Researcher: A proline on the target, an N-acetyltransferase domain-containing protein, meets two heavy-chain loops of this antibody Fv.

The target sequence is: MNIRLAQSQDTEAICHLLEQMGYSQPLGLVQEQFQKLSEDPNAITLVAADDSHVYGVLSLYFIPQIALKGDFAKICYLCVDQNMRGKGVGHLLIQEAERLAKQRGCDRMELHSGIQRPLAHQFYLKEGYVEAPKYFRKALN

The starting design is: VH: QVQLVETGGGLVQPGGSLRLSCEASEIKIRISIMTWVRQAPGKGLEWVSLILKAGLKFLSDSLKGRFTVSRDNSKNTMNLEMNSLRAGDTAVYYCARSNKYQPSYYDVWGQGTTVTVSS VL: AIQLTQSPSSLSASVGDRVTITCQATHDNGYPRNWYQQKPGKAPKLLIYDASKLQTGVPSRFSGSGFGTTFTFTISSLQPEDIATYFCHQLTISEAIFGPGTKVEIK

Computed backbone of the complex, before any changes:
Amino acid sequence: MNIRLAQSQDTEAICHLLEQMGYSQPLGLVQEQFQKLSEDPNAITLVAADDSHVYGVLSLYFIPQIALKGDFAKICYLCVDQNMRGKGVGHLLIQEAERLAKQRGCDRMELHSGIQRPLAHQFYLKEGYVEAPKYFRKALN
Amino acid sequence: QVQLVETGGGLVQPGGSLRLSCEASEIKIRISIMTWVRQAPGKGLEWVSLILKAGLKFLSDSLKGRFTVSRDNSKNTMNLEMNSLRAGDTAVYYCARSNKYQPSYYDVWGQGTTVTVSS
Amino acid sequence: AIQLTQSPSSLSASVGDRVTITCQATHDNGYPRNWYQQKPGKAPKLLIYDASKLQTGVPSRFSGSGFGTTFTFTISSLQPEDIATYFCHQLTISEAIFGPGTKVEIK
Repeated sequence: MNIRLAQSQDTEAICHLLEQMGYSQPLGLVQEQFQKLSEDPNAITLVAADDSHVYGVLSLYFIPQIALKGDFAKICYLCVDQNMRGKGVGHLLIQEAERLAKQRGCDRMELHSGIQRPLAHQFYLKEGYVEAPKYFRKALN
Repeated sequence: QVQLVETGGGLVQPGGSLRLSCEASEIKIRISIMTWVRQAPGKGLEWVSLILKAGLKFLSDSLKGRFTVSRDNSKNTMNLEMNSLRAGDTAVYYCARSNKYQPSYYDVWGQGTTVTVSS
Repeated sequence: AIQLTQSPSSLSASVGDRVTITCQATHDNGYPRNWYQQKPGKAPKLLIYDASKLQTGVPSRFSGSGFGTTFTFTISSLQPEDIATYFCHQLTISEAIFGPGTKVEIK
């Protein structure tokens, strides 16, 4: 198993991983979004895979800042196959994302995890992340 | 068709410097994986450097400190700055790219530019 | 770091012969092999990607296979235009690695 850049043929497996995490989307939508991300100069999609299966996906985005030096890296999604949880797949994906962020010169990694996800919170704390101040969101119809 | 054209090769003395450029047509190098590969006379292919999107740059460990890779988005070029040149740097220098949807192999190569380091 | 070797380093065969080239890695890092053909004075040309997939426009006499640390490249019936050097290759996120090449000639 290695951590590599996602390819077009990974989209079916990515769709399945997203469904396991509660993001039920048609394959056609996932393929369209993958194409958009592949054409975005600030987006990188990583997969944990071998020659047979994709076991996890990490969507990474680099964000410039007006108020602070440097860019920061945001983990937009991290999904690990339910049968592979607890075997270090999430750690390997995070480690590679952090290596790329450091190589780019980012000063930090950020992510958002919902208050109702205590197992995800424990995972990120174990990976060395700290809880940040509150953030707010508003739906735009 | 996608084309890559290397320029900037030539004859240079040991200790000198040279800048190579790889100009791309019909692709945007800012979102491509772009690579420098060199080939000494009668020898095999040797990886030099690559640039991913998002400003990520990687160099062969043996060339760090002497070579620098960069991207010029306004000219759609990838550049290789070569300093402290040695006889062992004599080679044809190729640029190559990977497709953004299939980033595991090189589907386009330039014709190469020749660098000769000679006293 | 992974290193690639190729065997043989050169070979000479007759038109119509089956030719096999082996690419060996020092360890398995999970990346498949690609195969390039390089004719004298020309840039390399992709033949096989992701171990076994044939690039568009490449004749079906070329094939690849393998897993783990050992990958093979085969020309089922050598033709005069196949005189070239053949390289195995691996591309990771942060580096490219080439085998030393195999020179193929016609007797």

What surrounds that proline?

Modeller: Numbering each chain sequentially, it is target Pro41. Heavy-chain Ile31 rests against it, Ala54 bonds to its backbone, and Lys53 hydrogen-bonds to the target backbone on either side. The structures are modelled, so every binding effect here is a prediction rather than a measurement.

Researcher: With heavy-chain K100P and light-chain Y31G, would the complex be more or less stable?

Modeller: More stable, by prediction, and both changes carry forward. In CDR-H3, proline trades lysine's contact with target Glu39 for Ser38 and may stiffen the loop. In CDR-L1, glycine gives up tyrosine's packing against target Asn2 and Arg4 and its bond to the Ile3 backbone, while light-chain Arg33 gains a salt bridge to target Asp51. Neither change can be credited alone.

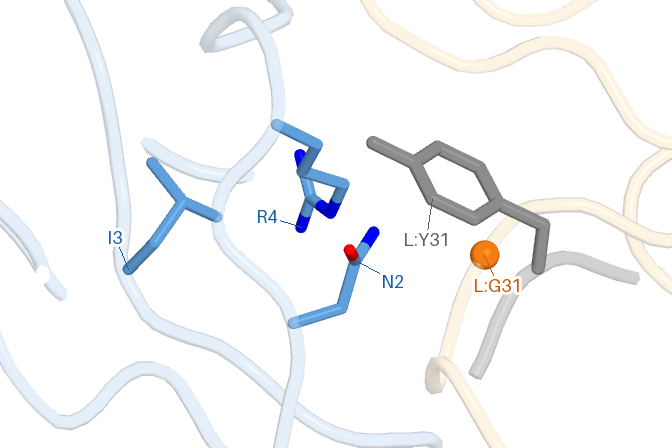
Light-chain Y31G beside target Asn2, Ile3 and Arg4, with the old side chain gray, the new orange and target residues blue. Only one of the repeated predictions is pictured each time, with dashes for its possible hydrogen bonds; some don't hold up in repeat predictions, and the text doesn't count them.

Researcher: Does light-chain R33L/I93L/S94G leave affinity intact?

Modeller: No, predicted affinity drops below the best design so far, which stays. The salt bridge to target Asp51 goes, as does light-chain Ser94's hydrogen bond to target Arg99. In CDR-L3, Leu93 reaches target Leu46 but leaves Ile3 and Arg4. Any of these losses could contribute.

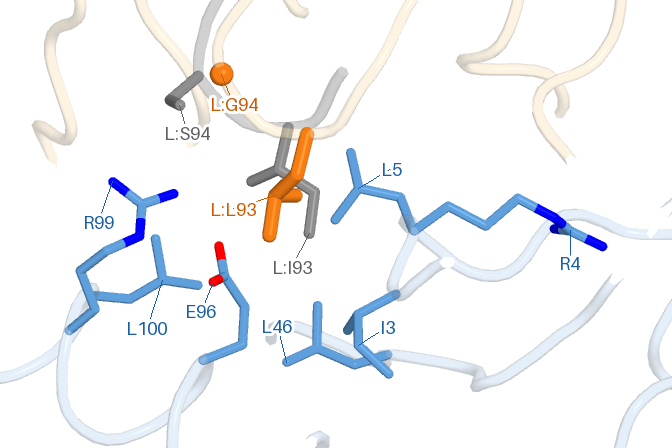
Light-chain I93L/S94G with target Ile3, Arg4, Leu46 and Arg99.

Researcher: Would heavy-chain Y101H be a stronger or weaker candidate?

Modeller: Neither; it is predicted to be equivalent, and tyrosine stays. Histidine keeps this CDR-H3 position's backbone bonds to target Ser8, its packing against Gln35, Ser38 and Glu39, and its hydrogen bond to Glu39. Either polar ring seems to serve.

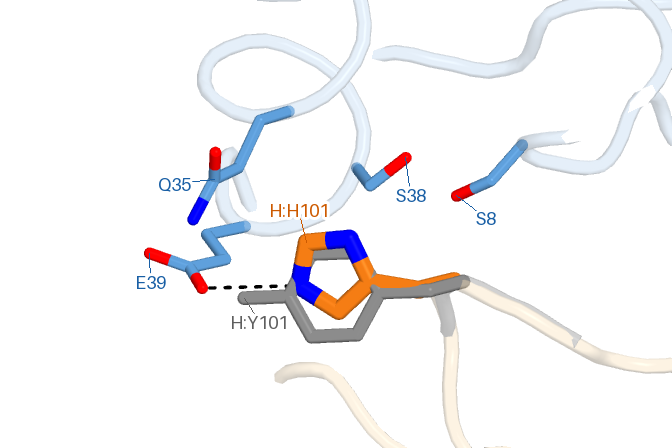
Heavy-chain Y101H with target Ser8, Gln35, Ser38 and Glu39.

Researcher: Quick question: does heavy-chain L56R/Y101L improve binding?

Modeller: No, it is predicted to bind far worse and is dropped. No reliable pose emerges, so the new contacts are unknown. Leu56 in CDR-H2 lies against target Leu100, Gln103 and Arg104, where arginine might meet charge repulsion, and leucine at 101 lacks the hydroxyl to bond with target Glu39.

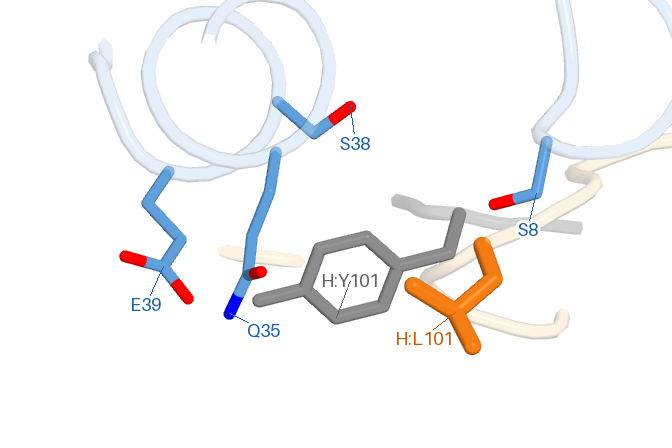
Heavy-chain Y101L laid onto the earlier design's pose, with target Ser8, Gln35, Ser38 and Glu39.

Researcher: Is heavy-chain L56V good or bad news for binding?

Modeller: Neutral news in the prediction, so it isn't kept. The smaller valine still touches target Leu100, Gln103 and Arg104, and heavy-chain Phe58 picks up target Arg99 without evident benefit.

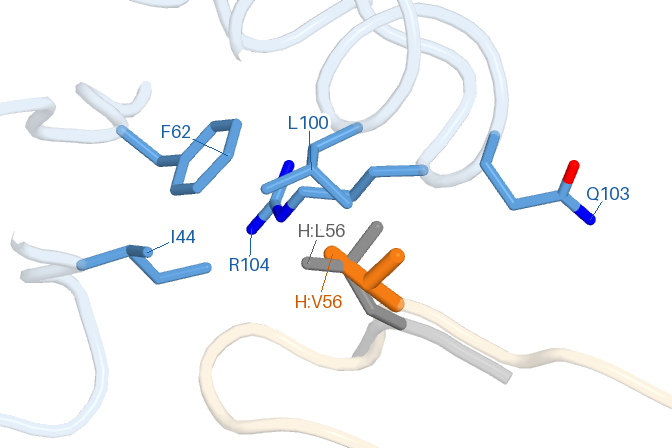
Heavy-chain L56V with target Phe62, Leu100, Gln103 and Arg104.

Researcher: Tell me plainly whether heavy-chain L56I helps or harms.

Modeller: It helps predicted binding and joins the best design so far. Isoleucine keeps leucine's partners and adds target Phe62. Heavy-chain Phe58 again reaches target Arg99, but that also happens with valine, so the hydrophobic contact with Phe62 is the likelier cause. Isoleucine branches like valine and extends one carbon farther.

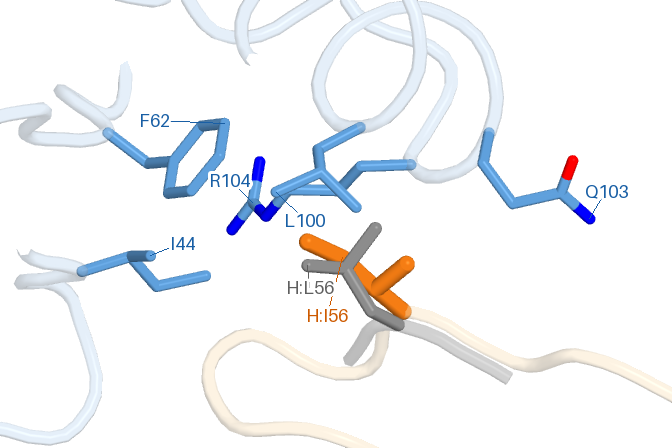
Heavy-chain L56I with target Phe62, Leu100, Gln103 and Arg104.

Researcher: If heavy-chain F58L went in, would the complex be more or less stable?

Modeller: Less stable, as modelled, so phenylalanine stays. Its ring spans Arg99, Leu100 and Gln103 on a target helix, whereas leucine reaches only Gln103. Neighbouring heavy-chain Lys57 also loses its backbone bond to that glutamine. The broad ring probably helps seat CDR-H2.

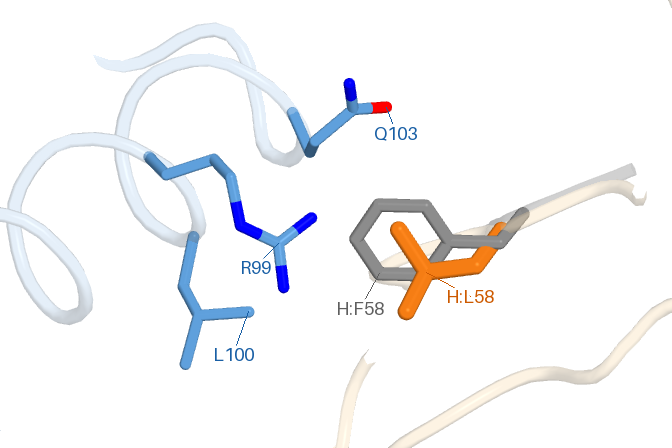
Heavy-chain F58L with target Arg99, Leu100 and Gln103.

Researcher: Does heavy-chain P100R leave affinity intact?

Modeller: No, computed affinity falls, and proline remains. Arginine forms a salt bridge with target Glu39 but abandons Ser38, and heavy-chain Tyr101 loses a backbone bond to target Ser8. The loop's shape may matter more here than a charge pair.

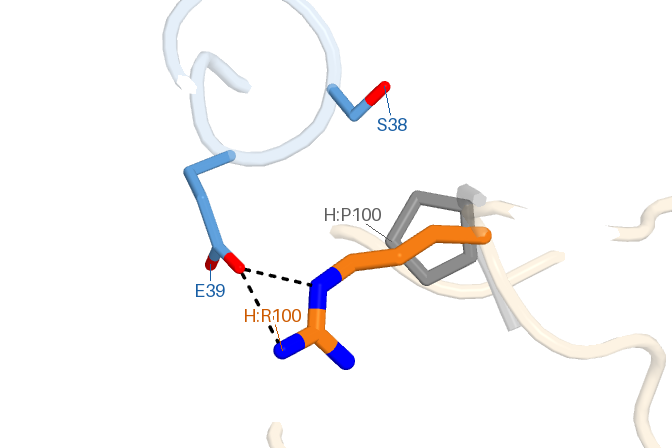
Heavy-chain P100R with target Ser38 and Glu39.

Researcher: Would heavy-chain I31W/F58L/Y101T be a stronger or weaker candidate?

Modeller: Much weaker, the prediction suggests, and it is set aside. Tryptophan in CDR-H1 touches target Glu39 and Pro41, just as isoleucine does. Leu58 repeats a change that is unfavorable alone. Thr101 keeps a backbone bond to target Ser8 and touches Phe34, but loses Gln35, Ser38 and Glu39. Removing both rings plausibly explains the large drop.

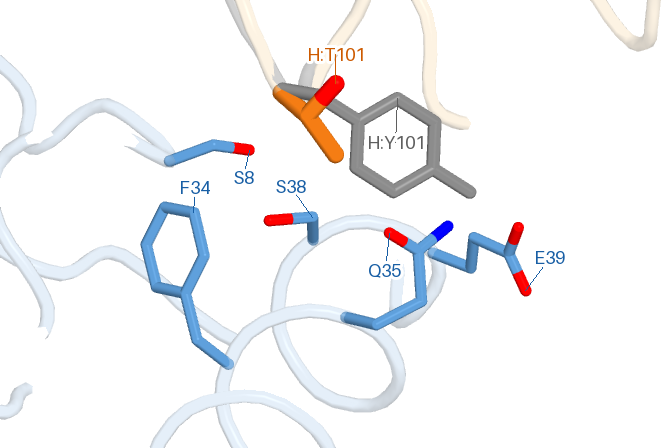
Heavy-chain Y101T with target Ser8, Phe34, Gln35, Ser38 and Glu39.

Researcher: Does light-chain I93A make it bind better?

Modeller: No, it is expected to bind worse, so isoleucine stays. Ile93 spans target strand residues Ile3, Arg4 and Leu5 and helix residues Glu96 and Leu100. Alanine retains only Leu5, apparently too short to fill the space between them.

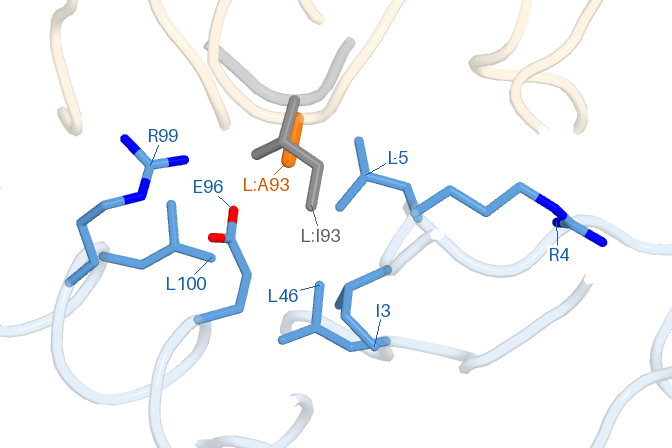
Light-chain I93A with target Ile3, Arg4, Leu5, Glu96 and Leu100.

Researcher: Is light-chain R33Y good or bad news?

Modeller: Neutral news for predicted binding, and arginine is retained. Tyrosine finds no lasting target contact, so the salt bridge to target Asp51 disappears, along with hydrogen bonds from elsewhere in the binder to Asp51 and Gln7. The contacts don't explain this tolerance, but the bridge appears dispensable.

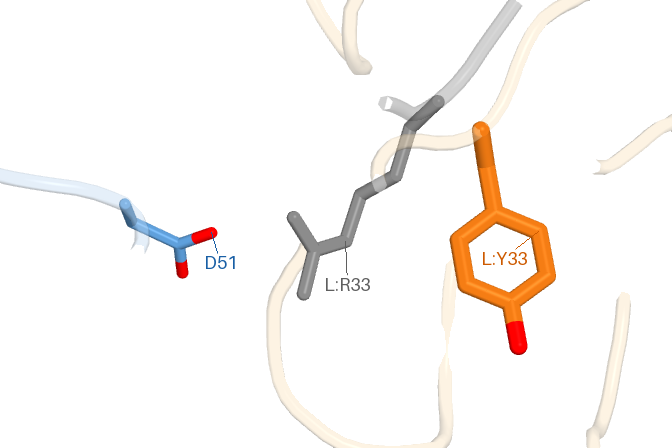
Light-chain R33Y with target Asp51.

Researcher: Does heavy-chain I31T/I33V/S104K help or harm?

Modeller: It harms modelled binding and isn't kept. Thr31 still meets target Glu39 and Pro41, position 33 still grazes target Leu5, and Lys104 preserves serine's hydrogen bond to target Gln7 while packing against it. Light-chain Gly68 loses its backbone bond to target Asp51, but that also happens in the neutral R33Y trial, so the contacts offer no clear cause.

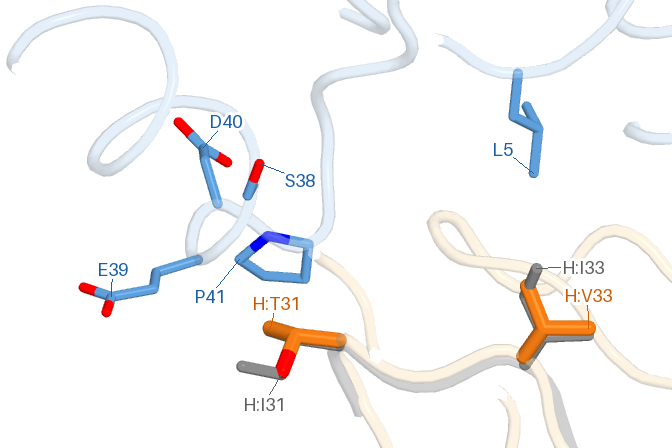
Heavy-chain I31T/I33V with target Leu5, Glu39 and Pro41.

Researcher: With heavy-chain F58T/P103A and light-chain D50F, would the complex be more or less stable?

Modeller: Less stable, by prediction, so none carries forward. Thr58 only brushes target Gln103, and Ala103 in CDR-H3 keeps target Leu5 but loses Gln7. In CDR-L2, Phe50 gains packing against target Gln7 and Gln9, which seemingly fails to offset the smaller heavy-chain side chains.

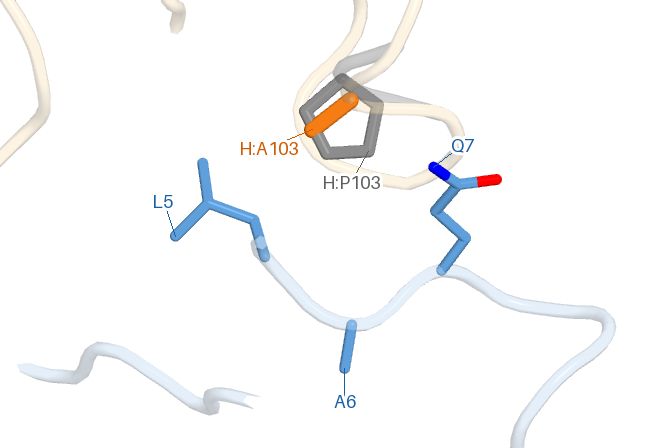
Heavy-chain P103A with target Leu5, Ala6 and Gln7.

Researcher: Does heavy-chain S104N with light-chain N29L/R33K leave affinity intact?

Modeller: Predicted affinity actually increases, making this the best design so far. Asn104 keeps the bond to target Gln7, and its longer amide also reaches the Leu5 backbone. Nearby, heavy-chain Pro100 gains a backbone bond to target Ser38. Light-chain Leu29 preserves the backbone bond to target Asn2, and Lys33 the bridge to target Asp51. The contacts point toward asparagine, though this trial doesn't isolate it.

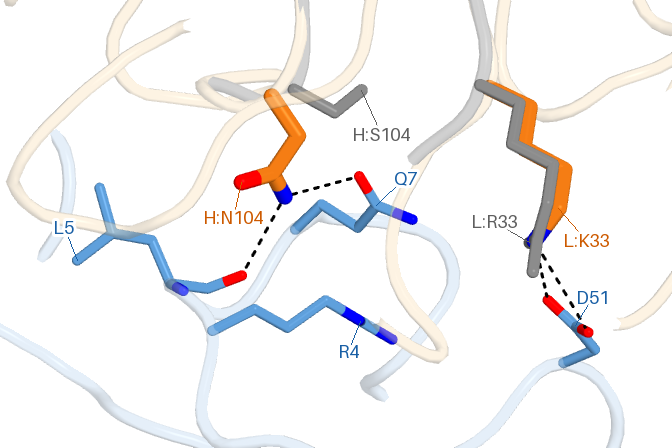
Heavy-chain S104N and light-chain R33K with target Arg4, Leu5, Gln7 and Asp51.

Researcher: Would heavy-chain P100W/Q102T be a stronger or weaker candidate?

Modeller: Weaker, it seems from the prediction, and it is dropped. Tryptophan covers target Leu5, Ser38 and Ile44 but loses the backbone bond to Ser38, while the shorter Thr102 loses glutamine's bond to target Gln9. Heavy-chain Tyr101 and Asn104 also shed hydrogen bonds, suggesting the loop sits less well despite the added packing.

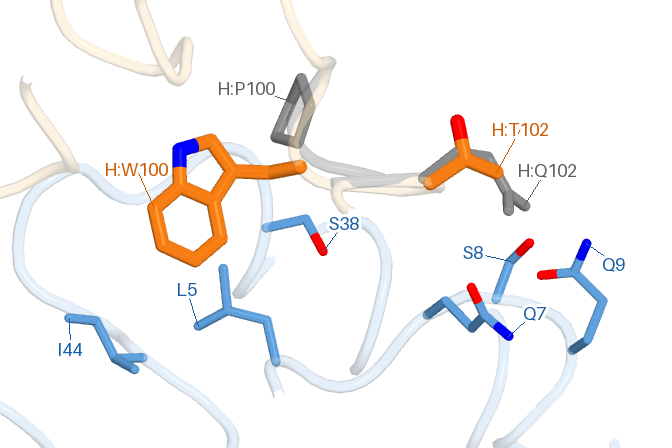
Heavy-chain P100W/Q102T with target Leu5, Gln9, Ser38 and Ile44.

Researcher: Does heavy-chain N104G with light-chain K53T improve binding?

Modeller: No, computed binding worsens, and neither is kept. Glycine has no side chain to bond with target Leu5 and Gln7, and light-chain Asp50 loses its own bond to Gln7. Light-chain Lys53 only skims target Gln9 and threonine makes no steady contact, so the missing asparagine is the likelier cause.

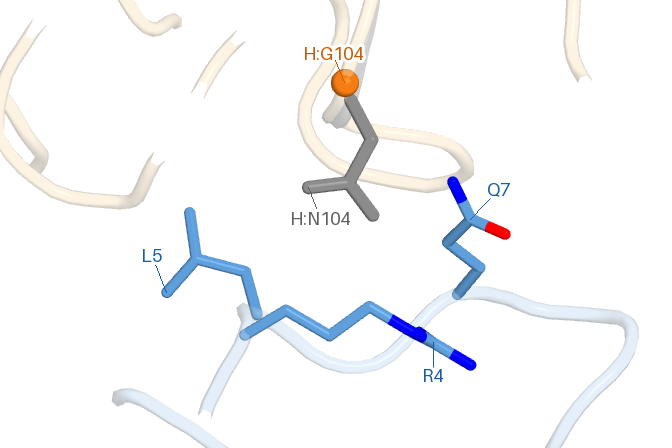
Heavy-chain N104G with target Arg4, Leu5 and Gln7.

Researcher: Is heavy-chain P103I with light-chain I93L good or bad news?

Modeller: Bad news: predicted binding suffers greatly, and both are discarded. Ile103 keeps target Leu5 and Ala6 but loses Gln7, and CDR-H3's hydrogen bonds to target Ser38 and Leu5 vanish, perhaps because proline holds the loop in shape. Leu93 again trades target Ile3 and Arg4 for Leu46. Their shares of the loss can't be separated.

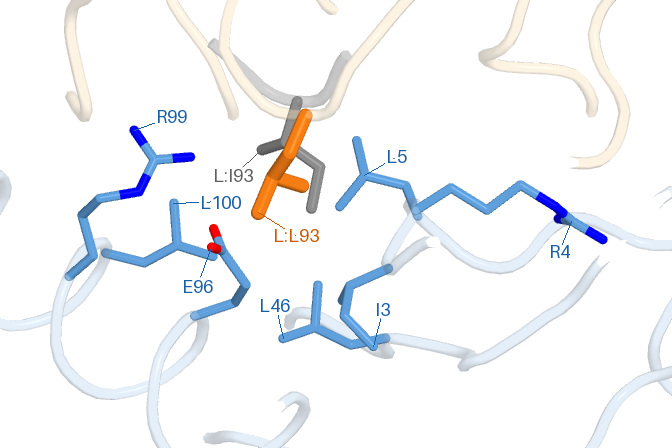
Light-chain I93L with target Ile3, Arg4, Leu5 and Leu46.

Researcher: Which design is best overall?

Modeller: The one carrying heavy-chain L56I/K100P/S104N and light-chain N29L/Y31G/R33K. It is predicted to bind far better than the start, with a confidently modelled interface.

Its sequence is: VH: QVQLVETGGGLVQPGGSLRLSCEASEIKIRISIMTWVRQAPGKGLEWVSLILKAGIKFLSDSLKGRFTVSRDNSKNTMNLEMNSLRAGDTAVYYCARSNPYQPNYYDVWGQGTTVTVSS VL: AIQLTQSPSSLSASVGDRVTITCQATHDLGGPKNWYQQKPGKAPKLLIYDASKLQTGVPSRFSGSGFGTTFTFTISSLQPEDIATYFCHQLTISEAIFGPGTKVEIK

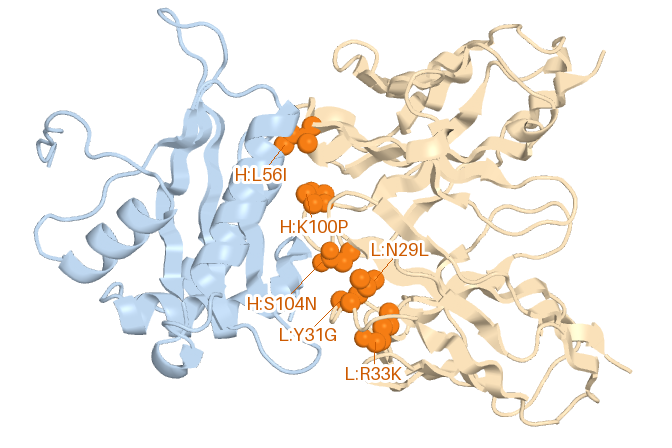
The final complex, with the target pale blue, the binder pale orange and side chains that differ from the start as orange spheres.

Researcher: What does this target want from a binder?

Modeller: The predictions favor closely fitted hydrophobic side chains around target Leu100: isoleucine at heavy-chain 56 to reach target Phe62, phenylalanine at heavy-chain 58 along the helix, and isoleucine at light-chain 93 between helix and strand. Single changes support each. Heavy-chain Lys53 and Ala54 hold the backbone around target Pro41, though no trial varies them.

In heavy-chain CDR-H3, they favor proline at 100 and a polar ring, tyrosine or histidine, at 101. Combined changes suggest also keeping Gln102, Pro103 and Asn104, whose packing and amide hydrogen bonds follow the target from Leu5 to Gln9.

They argue against shrinking heavy-chain Phe58 or light-chain Ile93, replacing the CDR-H3 prolines, or relying on salt bridges: the one to target Asp51 can go at little predicted cost, and gaining one to Glu39 accompanies weaker predicted binding.